Side-chain replacements in a minibinder against a trafficking protein particle complex subunit

The target is a trafficking protein particle complex subunit from Eumetazoa.

Target sequence: MAVCVSVIGKENSPLYVWVGSGREELHLHYLAHTGLDVIQEKITSVTKTPGDTRDLYLGLLYATEEYKVFGYTTNTRIKFVIITDAANTTLRDNEIRMMFRRLHSLYTNVVCNPFYIPGHQISSREFDKGVAALVAGN

Starting binder sequence: NNERERERERRERKKRFKIRVIFRILVRAKKHGDNELYERLMRQVRRKFPEEYERVKREVERAAQ

The predicted pose of the binder on its target:
Amino acid sequence: MAVCVSVIGKENSPLYVWVGSGREELHLHYLAHTGLDVIQEKITSVTKTPGDTRDLYLGLLYATEEYKVFGYTTNTRIKFVIITDAANTTLRDNEIRMMFRRLHSLYTNVVCNPFYIPGHQISSREFDKGVAALVAGN
Amino acid sequence: NNERERERERRERKKRFKIRVIFRILVRAKKHGDNELYERLMRQVRRKFPEEYERVKREVERAAQ
């Protein structure tokens, strides 16, 4: 089950963070932010782009005893992080990849709003509802 | 014993590293005007790391100027 969904800006500022009810928020922020170092390493190691179309989904970044941390980056250097329980058997890799694609679509809708200032906090009821549906398995 | 001392040192290093990461999160939240997130996380720092709380708060405020 997903316990944290994060959208992180180009300057590594937190643009949006959802944390599951009853979870340790400070710890999950720490895990997501620690994942940014791994994202940066993965981006750097694929600089040899022989296909041009790079997969935006980065897969599992790292795991702890309790959690698995997954990453995704846009072509505009916005980063997404999804954290699941380590014992989760219901969200397979393809399903996590689809969650990121849905999150990317939600983010795209936010930035298409001419009143949204890129790099600022995401404050949108439609985005909130989209994230809620995404973590509920819809 | 030697293993118990090694474990204590590992735990302390892990704590210091975690606080450095949390420090960066707090500085960015404050610089980008997310006061709700900043205050919420600082309350959790006070609860989880009471001995480090005042130092972290002071250093974040300085770094976010």
């Amino acid at each position: 089950m997903a316990v944290c969904v994060s959208v992180i800006g180009k300057e590594n500022s937190p643009l949006y963070v959802w944390v599951g009810s009853g979870r340790e928020e400070l710890h999950l922020h720490y895990l997501a932010h620690t994942g940014l170092d791994v994202i940066q390493e993965k981006i750097t190691s694929v600089t040899k782009t022989p296909g041009d179309t790079r997969d935006l989904y980065l897969g599992l970044l790292y795991a702890t005893e309790e959690y698995k941390v997954f990453g995704y980056t846009t072509n505009t250097r916005i980063k997404f992080v999804i954290i699941t329980d380590a014992a989760n058997t219901t969200l397979r890799d393809n399903e996590i990849r689809m969650m990121f694609r849905r999150l990317h679509s939600l983010y795209t809708n936010v930035v298409c709003n001419p009143f949204y200032i890129p790099g600022h906090q995401i404050s949108s009821r439609e985005f909130d509802k989209g994230v809620a549906a995404l973590v509920a398995g819809n | 014993n030697n293993e118990r001392e090694r474990e204590r040192e590992r735990r302390e290093r892990k704590k210091r590293f975690k606080i450095r990461v949390i420090f960066r999160i707090l500085v960015r939240a404050k610089k980008h005007g997310d006061n709700e997130l900043y205050e919420r996380l600082m309350r959790q720092v006070r609860r989880k790391f009471p001995e480090e709380y005042e130092r972290v708060k002071r250093e974040v405020e300085r770094a976010a100027q």

All structures and all changes in binding described here are computed, not measured.

Round 1 is R24Y. In the binder's first helix, R24 forms a salt bridge with target D37. What the variant does to predicted binding, relative to the starting design, is reduce it sharply. It cannot be placed reliably on the target. Tyrosine has no positive charge to offer the aspartate, which may explain the loss. The starting design remains the incumbent, the best so far.

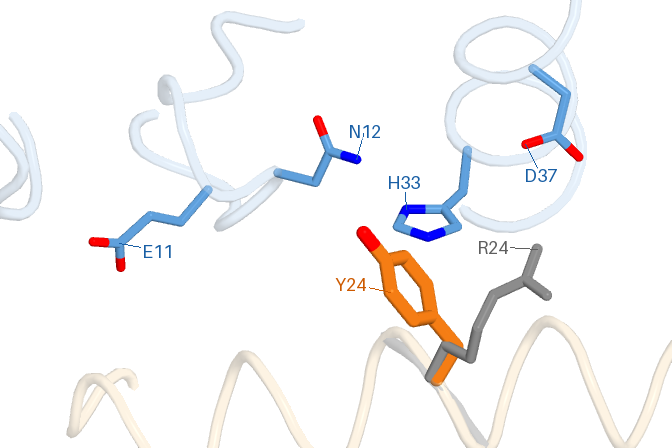
R24Y overlaid on the incumbent's pose near target H33 and D37, with the old side chain gray, the new one orange and target residues blue. These views use one predicted model apiece and draw its polar contacts as dashes; the discussion ignores those that don't recur across predictions.

Round 2 is H32N. Binder H32, late in the first helix, rests against target S13. The predicted effect on binding is strongly unfavorable, and the replacement is dropped. The bound arrangement is uncertain, but asparagine may be too small to supply the packing surface of a ring.

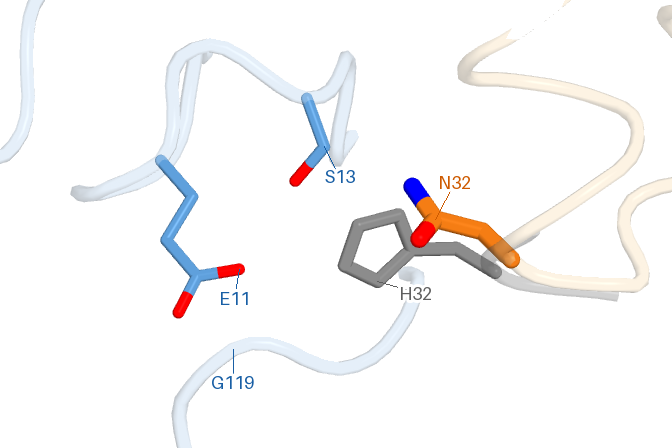
H32N with target E11, S13 and G119.

Round 3 tries H32Y at the same contact with target S13. With this replacement, the binder is expected to hold the target far more loosely, so H32 stays. No dependable pose emerges. Having a ring is evidently not sufficient, and tyrosine's length or its hydroxyl may be hard to accommodate beside this target loop.

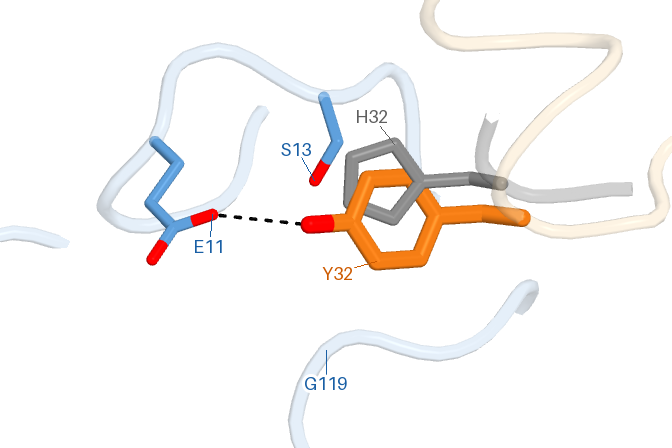
H32Y with target E11, S13 and G119.

Round 4 is I25T. Binder I25 lies against H29 and H33 on a target helix. Predicted binding gets much worse, and I25 is retained. The new contacts are unresolved. Threonine is smaller and more polar, and probably covers the two histidine rings less well.

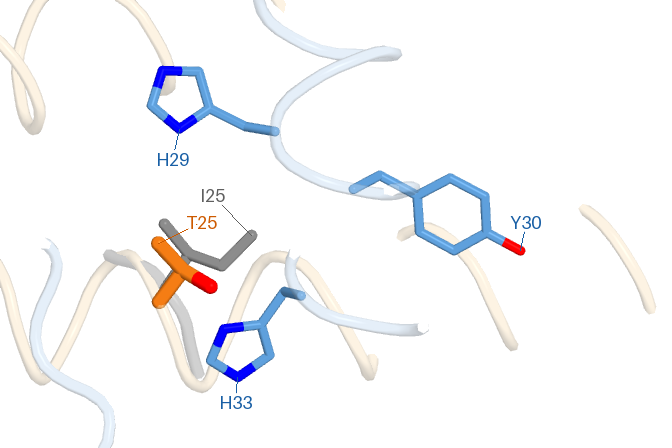
I25T overlaid on the incumbent's pose, with target H29, Y30 and H33.

Round 5 is R28Y. Binder R28 hydrogen-bonds to the backbone of target E11 and touches target N12 and S13. The variant greatly reduces computed binding relative to the incumbent and is set aside. Its position on the target is unclear. A rigid, bulky ring may be unable to follow the loop and reach its backbone as arginine does.

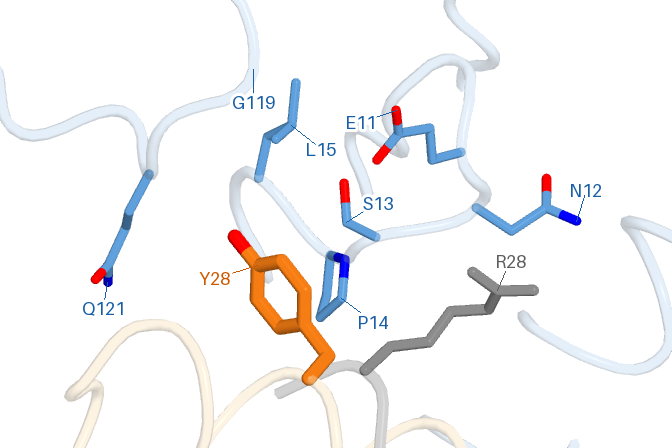
R28Y with target E11, N12, S13 and P14.

Round 6 is F17W. Binder F17, in the first helix, leans on target Y30. The modelled effect on binding is heavily unfavorable, so the incumbent stands. With no trustworthy structure to inspect, crowding by the larger indole ring is only a possible cause.

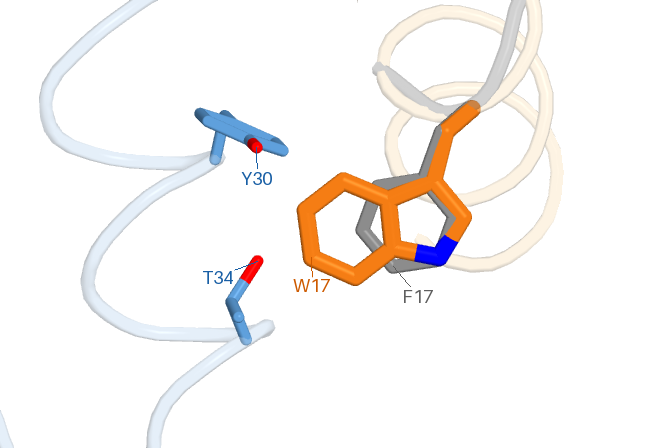
F17W overlaid on the incumbent's pose, with target Y30 and T34.

Round 7 is R28N, again replacing the arginine that lies along target E11, N12 and S13. With this change, the binder is predicted to bind far more tightly. N28 hydrogen-bonds to the backbone of target N12, and binder D34 gains a hydrogen bond to target Q121. A compact amide seems to suit this loop better than arginine or tyrosine, satisfying the backbone while taking up little room. The R28N variant becomes the incumbent.

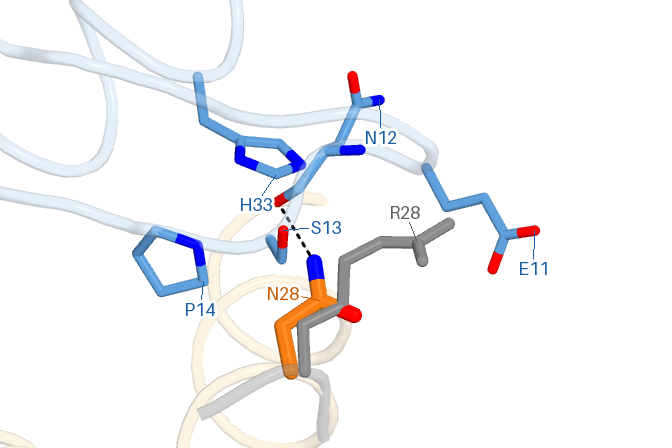
R28N with target E11, N12, S13 and P14.

Round 8 is V45I. In the binder's second helix, V45 touches target L26. Computed binding gets much worse, and valine stays. The variant has no well-defined bound position. Isoleucine adds only one carbon, which suggests that the packing around target L26 has little space to spare.

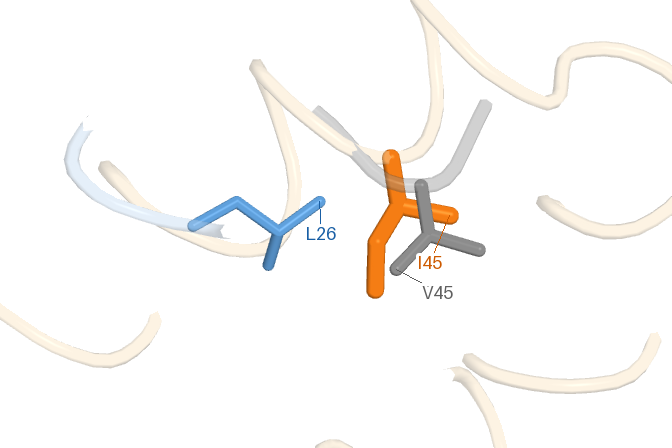
V45I with target L26.

Round 9 is K18Y. Binder K18 hydrogen-bonds to target H27 and lies against target Y30. What the variant does to predicted binding is improve it. Y18 keeps the hydrogen bond and packs against both target rings, while binder I22 gains contact with target Y30. Tyrosine probably helps by combining a polar tip with a broad aromatic face. K18Y joins R28N in the incumbent.

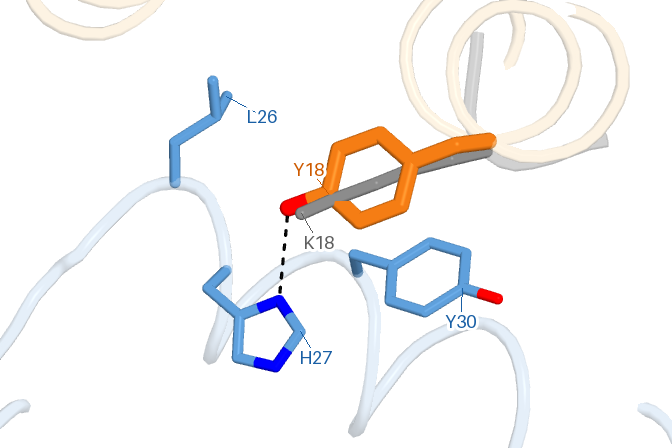
K18Y with target L26, H27 and Y30.

Round 10 is F49R. Binder F49 sits in a loop and only grazes target L26. The computed effect on binding is strongly unfavorable, so F49 is kept. No reliable complex results, and so faint an original contact does not explain the loss. The phenylalanine may instead support the binder's own fold.

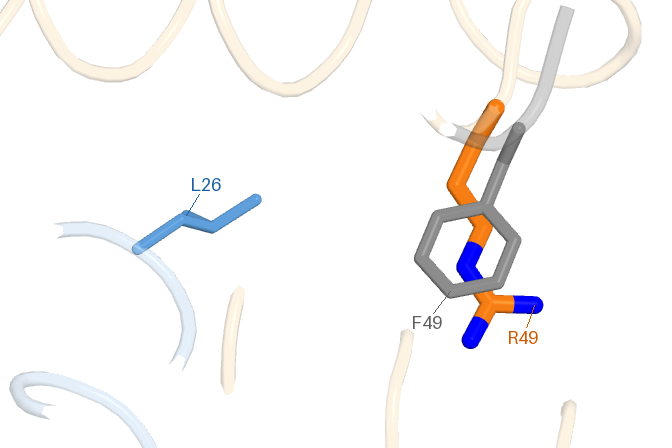
F49R with target L26.

Round 11 is I22Y. Binder I22 nestles against target L26 and Y30. Once tyrosine is in place, the binder is expected to bind much more loosely, and the replacement is discarded. Its contacts cannot be assigned, but a long ring with a polar end may not fit where a compact hydrocarbon does.

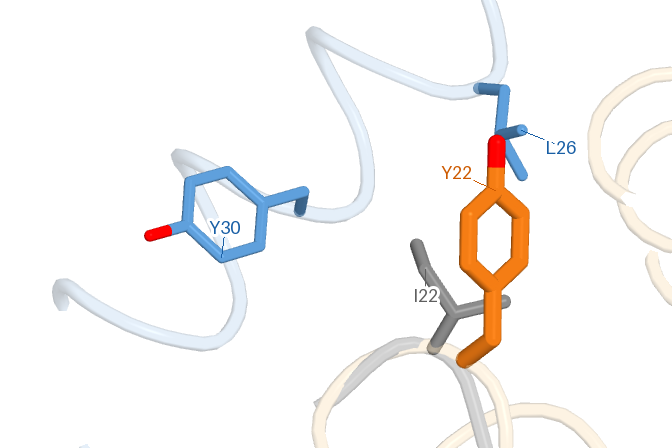
I22Y overlaid on the incumbent's pose, with target L26 and Y30.

Round 12 is L37F. Binder L37, in the second helix, touches target H29. Predicted binding gets worse. F37 contacts both target P14 and H29, and binder K48 picks up target L26, but binder L41 loses its contact with target H29. The larger ring may disturb neighboring packing by more than its added contacts repay. L37 stays.

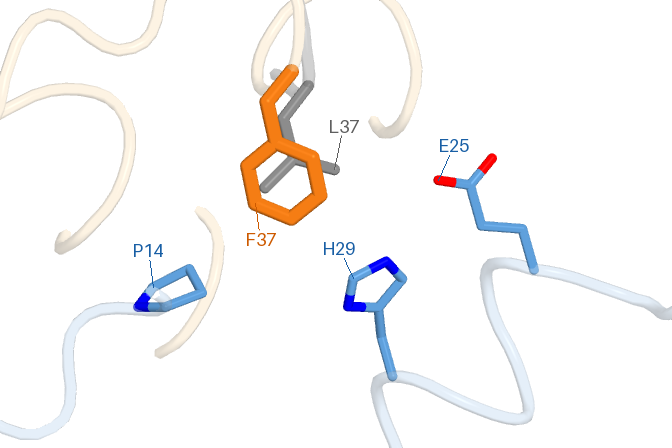
L37F with target P14, E25 and H29.

Round 13 is Y18I. Binder Y18 hydrogen-bonds to target H27 and packs against target H27 and Y30. Relative to the incumbent, the variant reduces modelled binding severely, so Y18 remains. The pose is in doubt. Isoleucine lacks the reach and hydrogen-bonding ability shared by lysine and tyrosine, suggesting that hydrophobicity alone is not enough here.

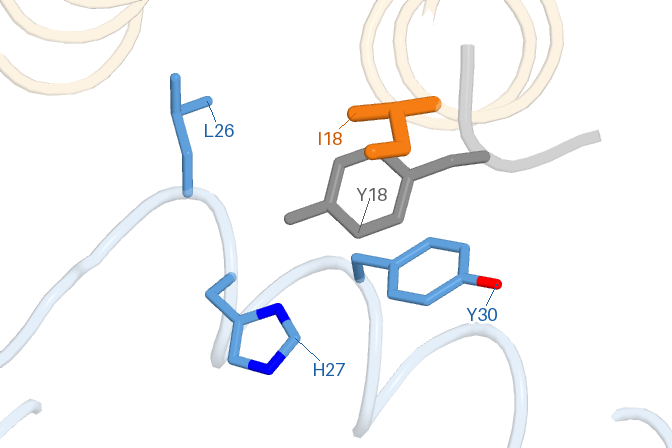
Y18I with target L26, H27 and Y30.

Round 14 is K48F. Binder K48, in the second helix, forms a salt bridge with target E24. The predicted effect is very unfavorable, and the incumbent is unchanged. No convincing placement is found. The likely cost is the charge pair, which phenylalanine cannot make.

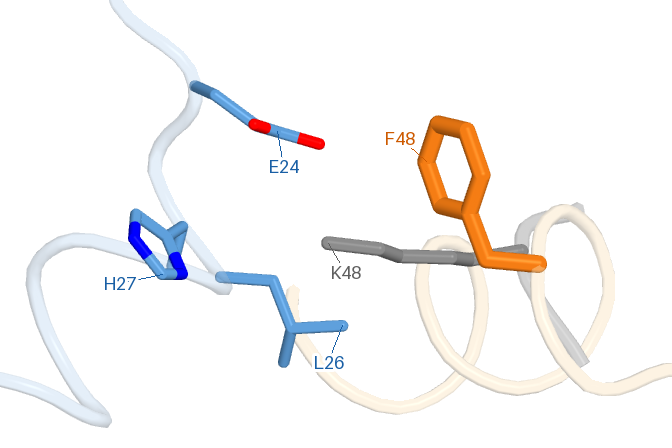
K48F overlaid on the incumbent's pose, with target E24, L26 and H27.

Round 15 tries K48D at the same salt bridge with target E24. With aspartate, the binder is computed to hold the target far more loosely. D48 merely brushes target L26. Binder N28 gains contact with target P14, while binder R40 stops packing against target E25. Both replacements at position 48 point to a need for positive charge, and aspartate may also repel the nearby glutamate. K48 is retained.

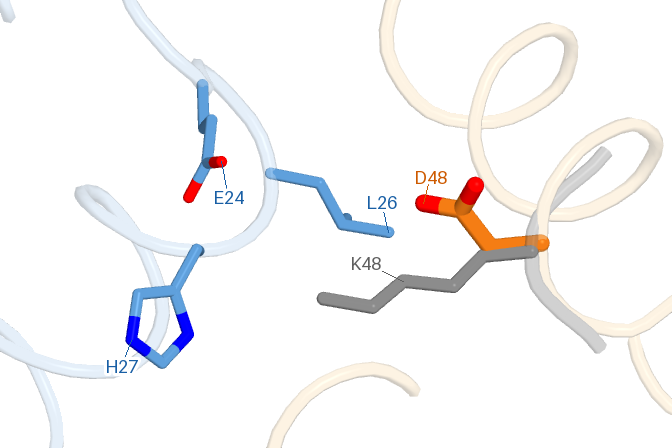
K48D with target E24, L26 and H27.

Round 16 is D34Q. Binder D34, in the loop joining the helices, rests against target Q121. Predicted binding gets better. Q34 packs against target P14 and hydrogen-bonds to its backbone, and binder H32 gains a hydrogen bond to target E11. Glutamine is longer than aspartate and can donate a hydrogen bond, which plausibly lets it engage the proline's carbonyl. D34Q is carried forward with K18Y and R28N.

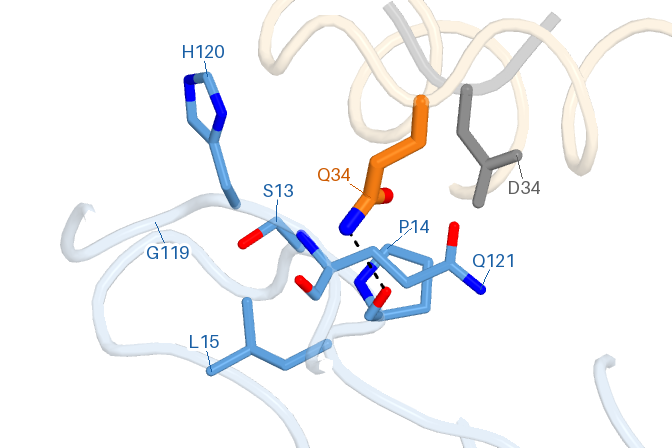
D34Q with target S13, P14, L15 and Q121.

Round 17 is F17L. In the incumbent, binder F17 has only a glancing contact with target Y30. What the variant does to predicted binding is essentially nothing, and F17 stays. L17 makes no lasting contact with the target. The ring appears dispensable at this stage, consistent with excess bulk being the earlier problem with tryptophan.

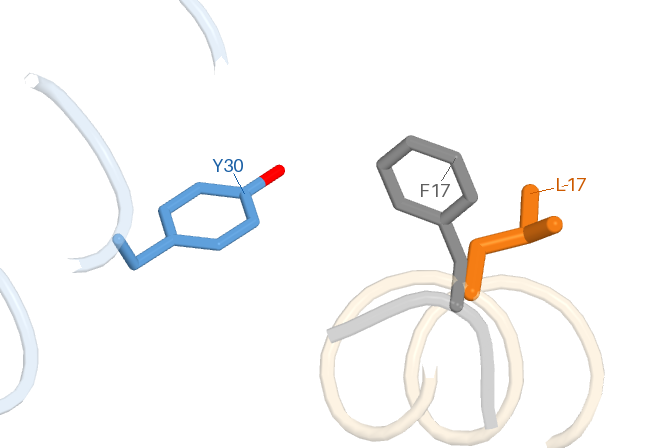
F17L with target Y30.

Round 18 is H32F. Binder H32 now hydrogen-bonds to target E11 as well as touching target S13. The computed effect on binding is about null, so H32 is kept. F32 preserves the packing but loses the hydrogen bond, while binder R24 gains contact with target H33 and recovers its salt bridge with target D37. These changes may offset each other. A ring without a hydroxyl seems acceptable, although asparagine and tyrosine were tried in a different incumbent.

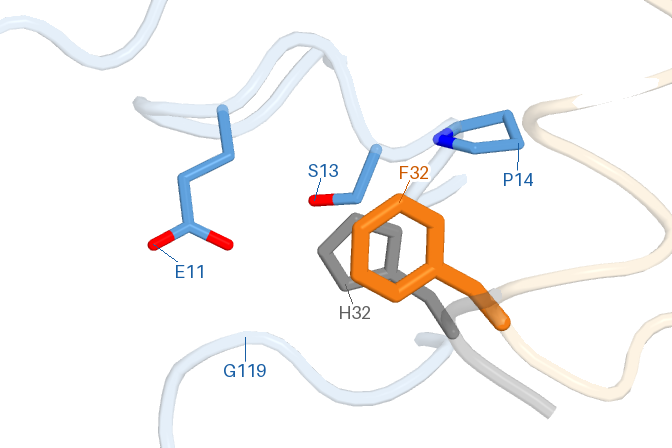
H32F with target E11, S13 and P14.

Round 19 is K30L. Binder K30, in the first helix, has no persistent contact with the target. Predicted binding stays about where it was, and the replacement is not adopted. L30 also stays clear of the target, which probably explains the tolerance. The hydrogen bond from binder H32 to target E11 disappears at little apparent cost.

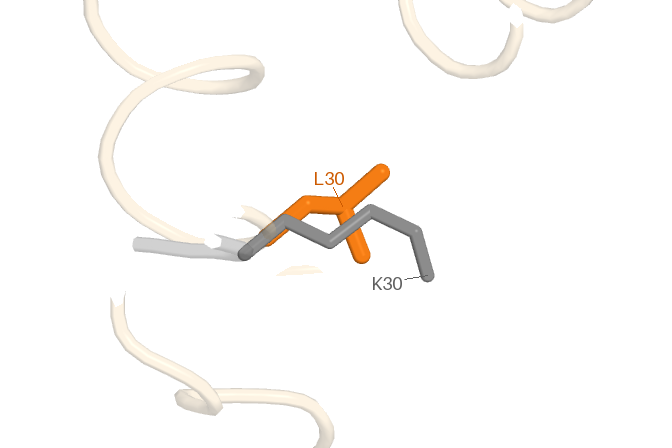
K30L, with no target residue close enough to be drawn.

The best design overall is K18Y/R28N/D34Q. Its predicted binding is far better than that of the starting design, and its interface is modelled with confidence.

Final binder sequence: NNERERERERRERKKRFYIRVIFRILVNAKKHGQNELYERLMRQVRRKFPEEYERVKREVERAAQ

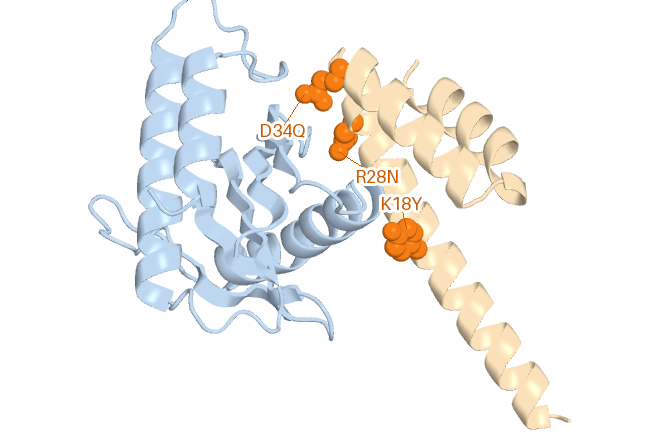
The whole final complex, with the target pale blue, the binder pale orange and the K18Y/R28N/D34Q side chains as orange spheres.

The predictions favor a closely fitted hydrophobic center, with binder V21, I22, I25, L37, L41 and V45 covering target L26, H29, Y30 and H33. Aliphatic side chains of the original size do best wherever this patch is tested. Beside it, binder position 18 favors tyrosine, which can both pack against target H27 and Y30 and hydrogen-bond to the histidine.

Along the target loop from E11 to P14, the predictions favor neutral amides that bond to the backbone: asparagine at binder position 28 and glutamine at 34. Histidine or phenylalanine serves at binder position 32, against target S13. At the acidic edge, binder position 48 favors a positive charge facing target E24. Binder R40 and Q44 engage target E25, though neither is varied.

The changes to avoid, by these predictions, are extra bulk at binder positions 17, 22, 37 and 45, a small polar residue at 25, isoleucine at 18, tyrosine at 28 or 32, asparagine at 32, and loss of the positive charge at 48. Binder R24 and F49 are also worth keeping. Neither is a main contact in the final complex, yet the one replacement tried at each greatly weakens predicted binding.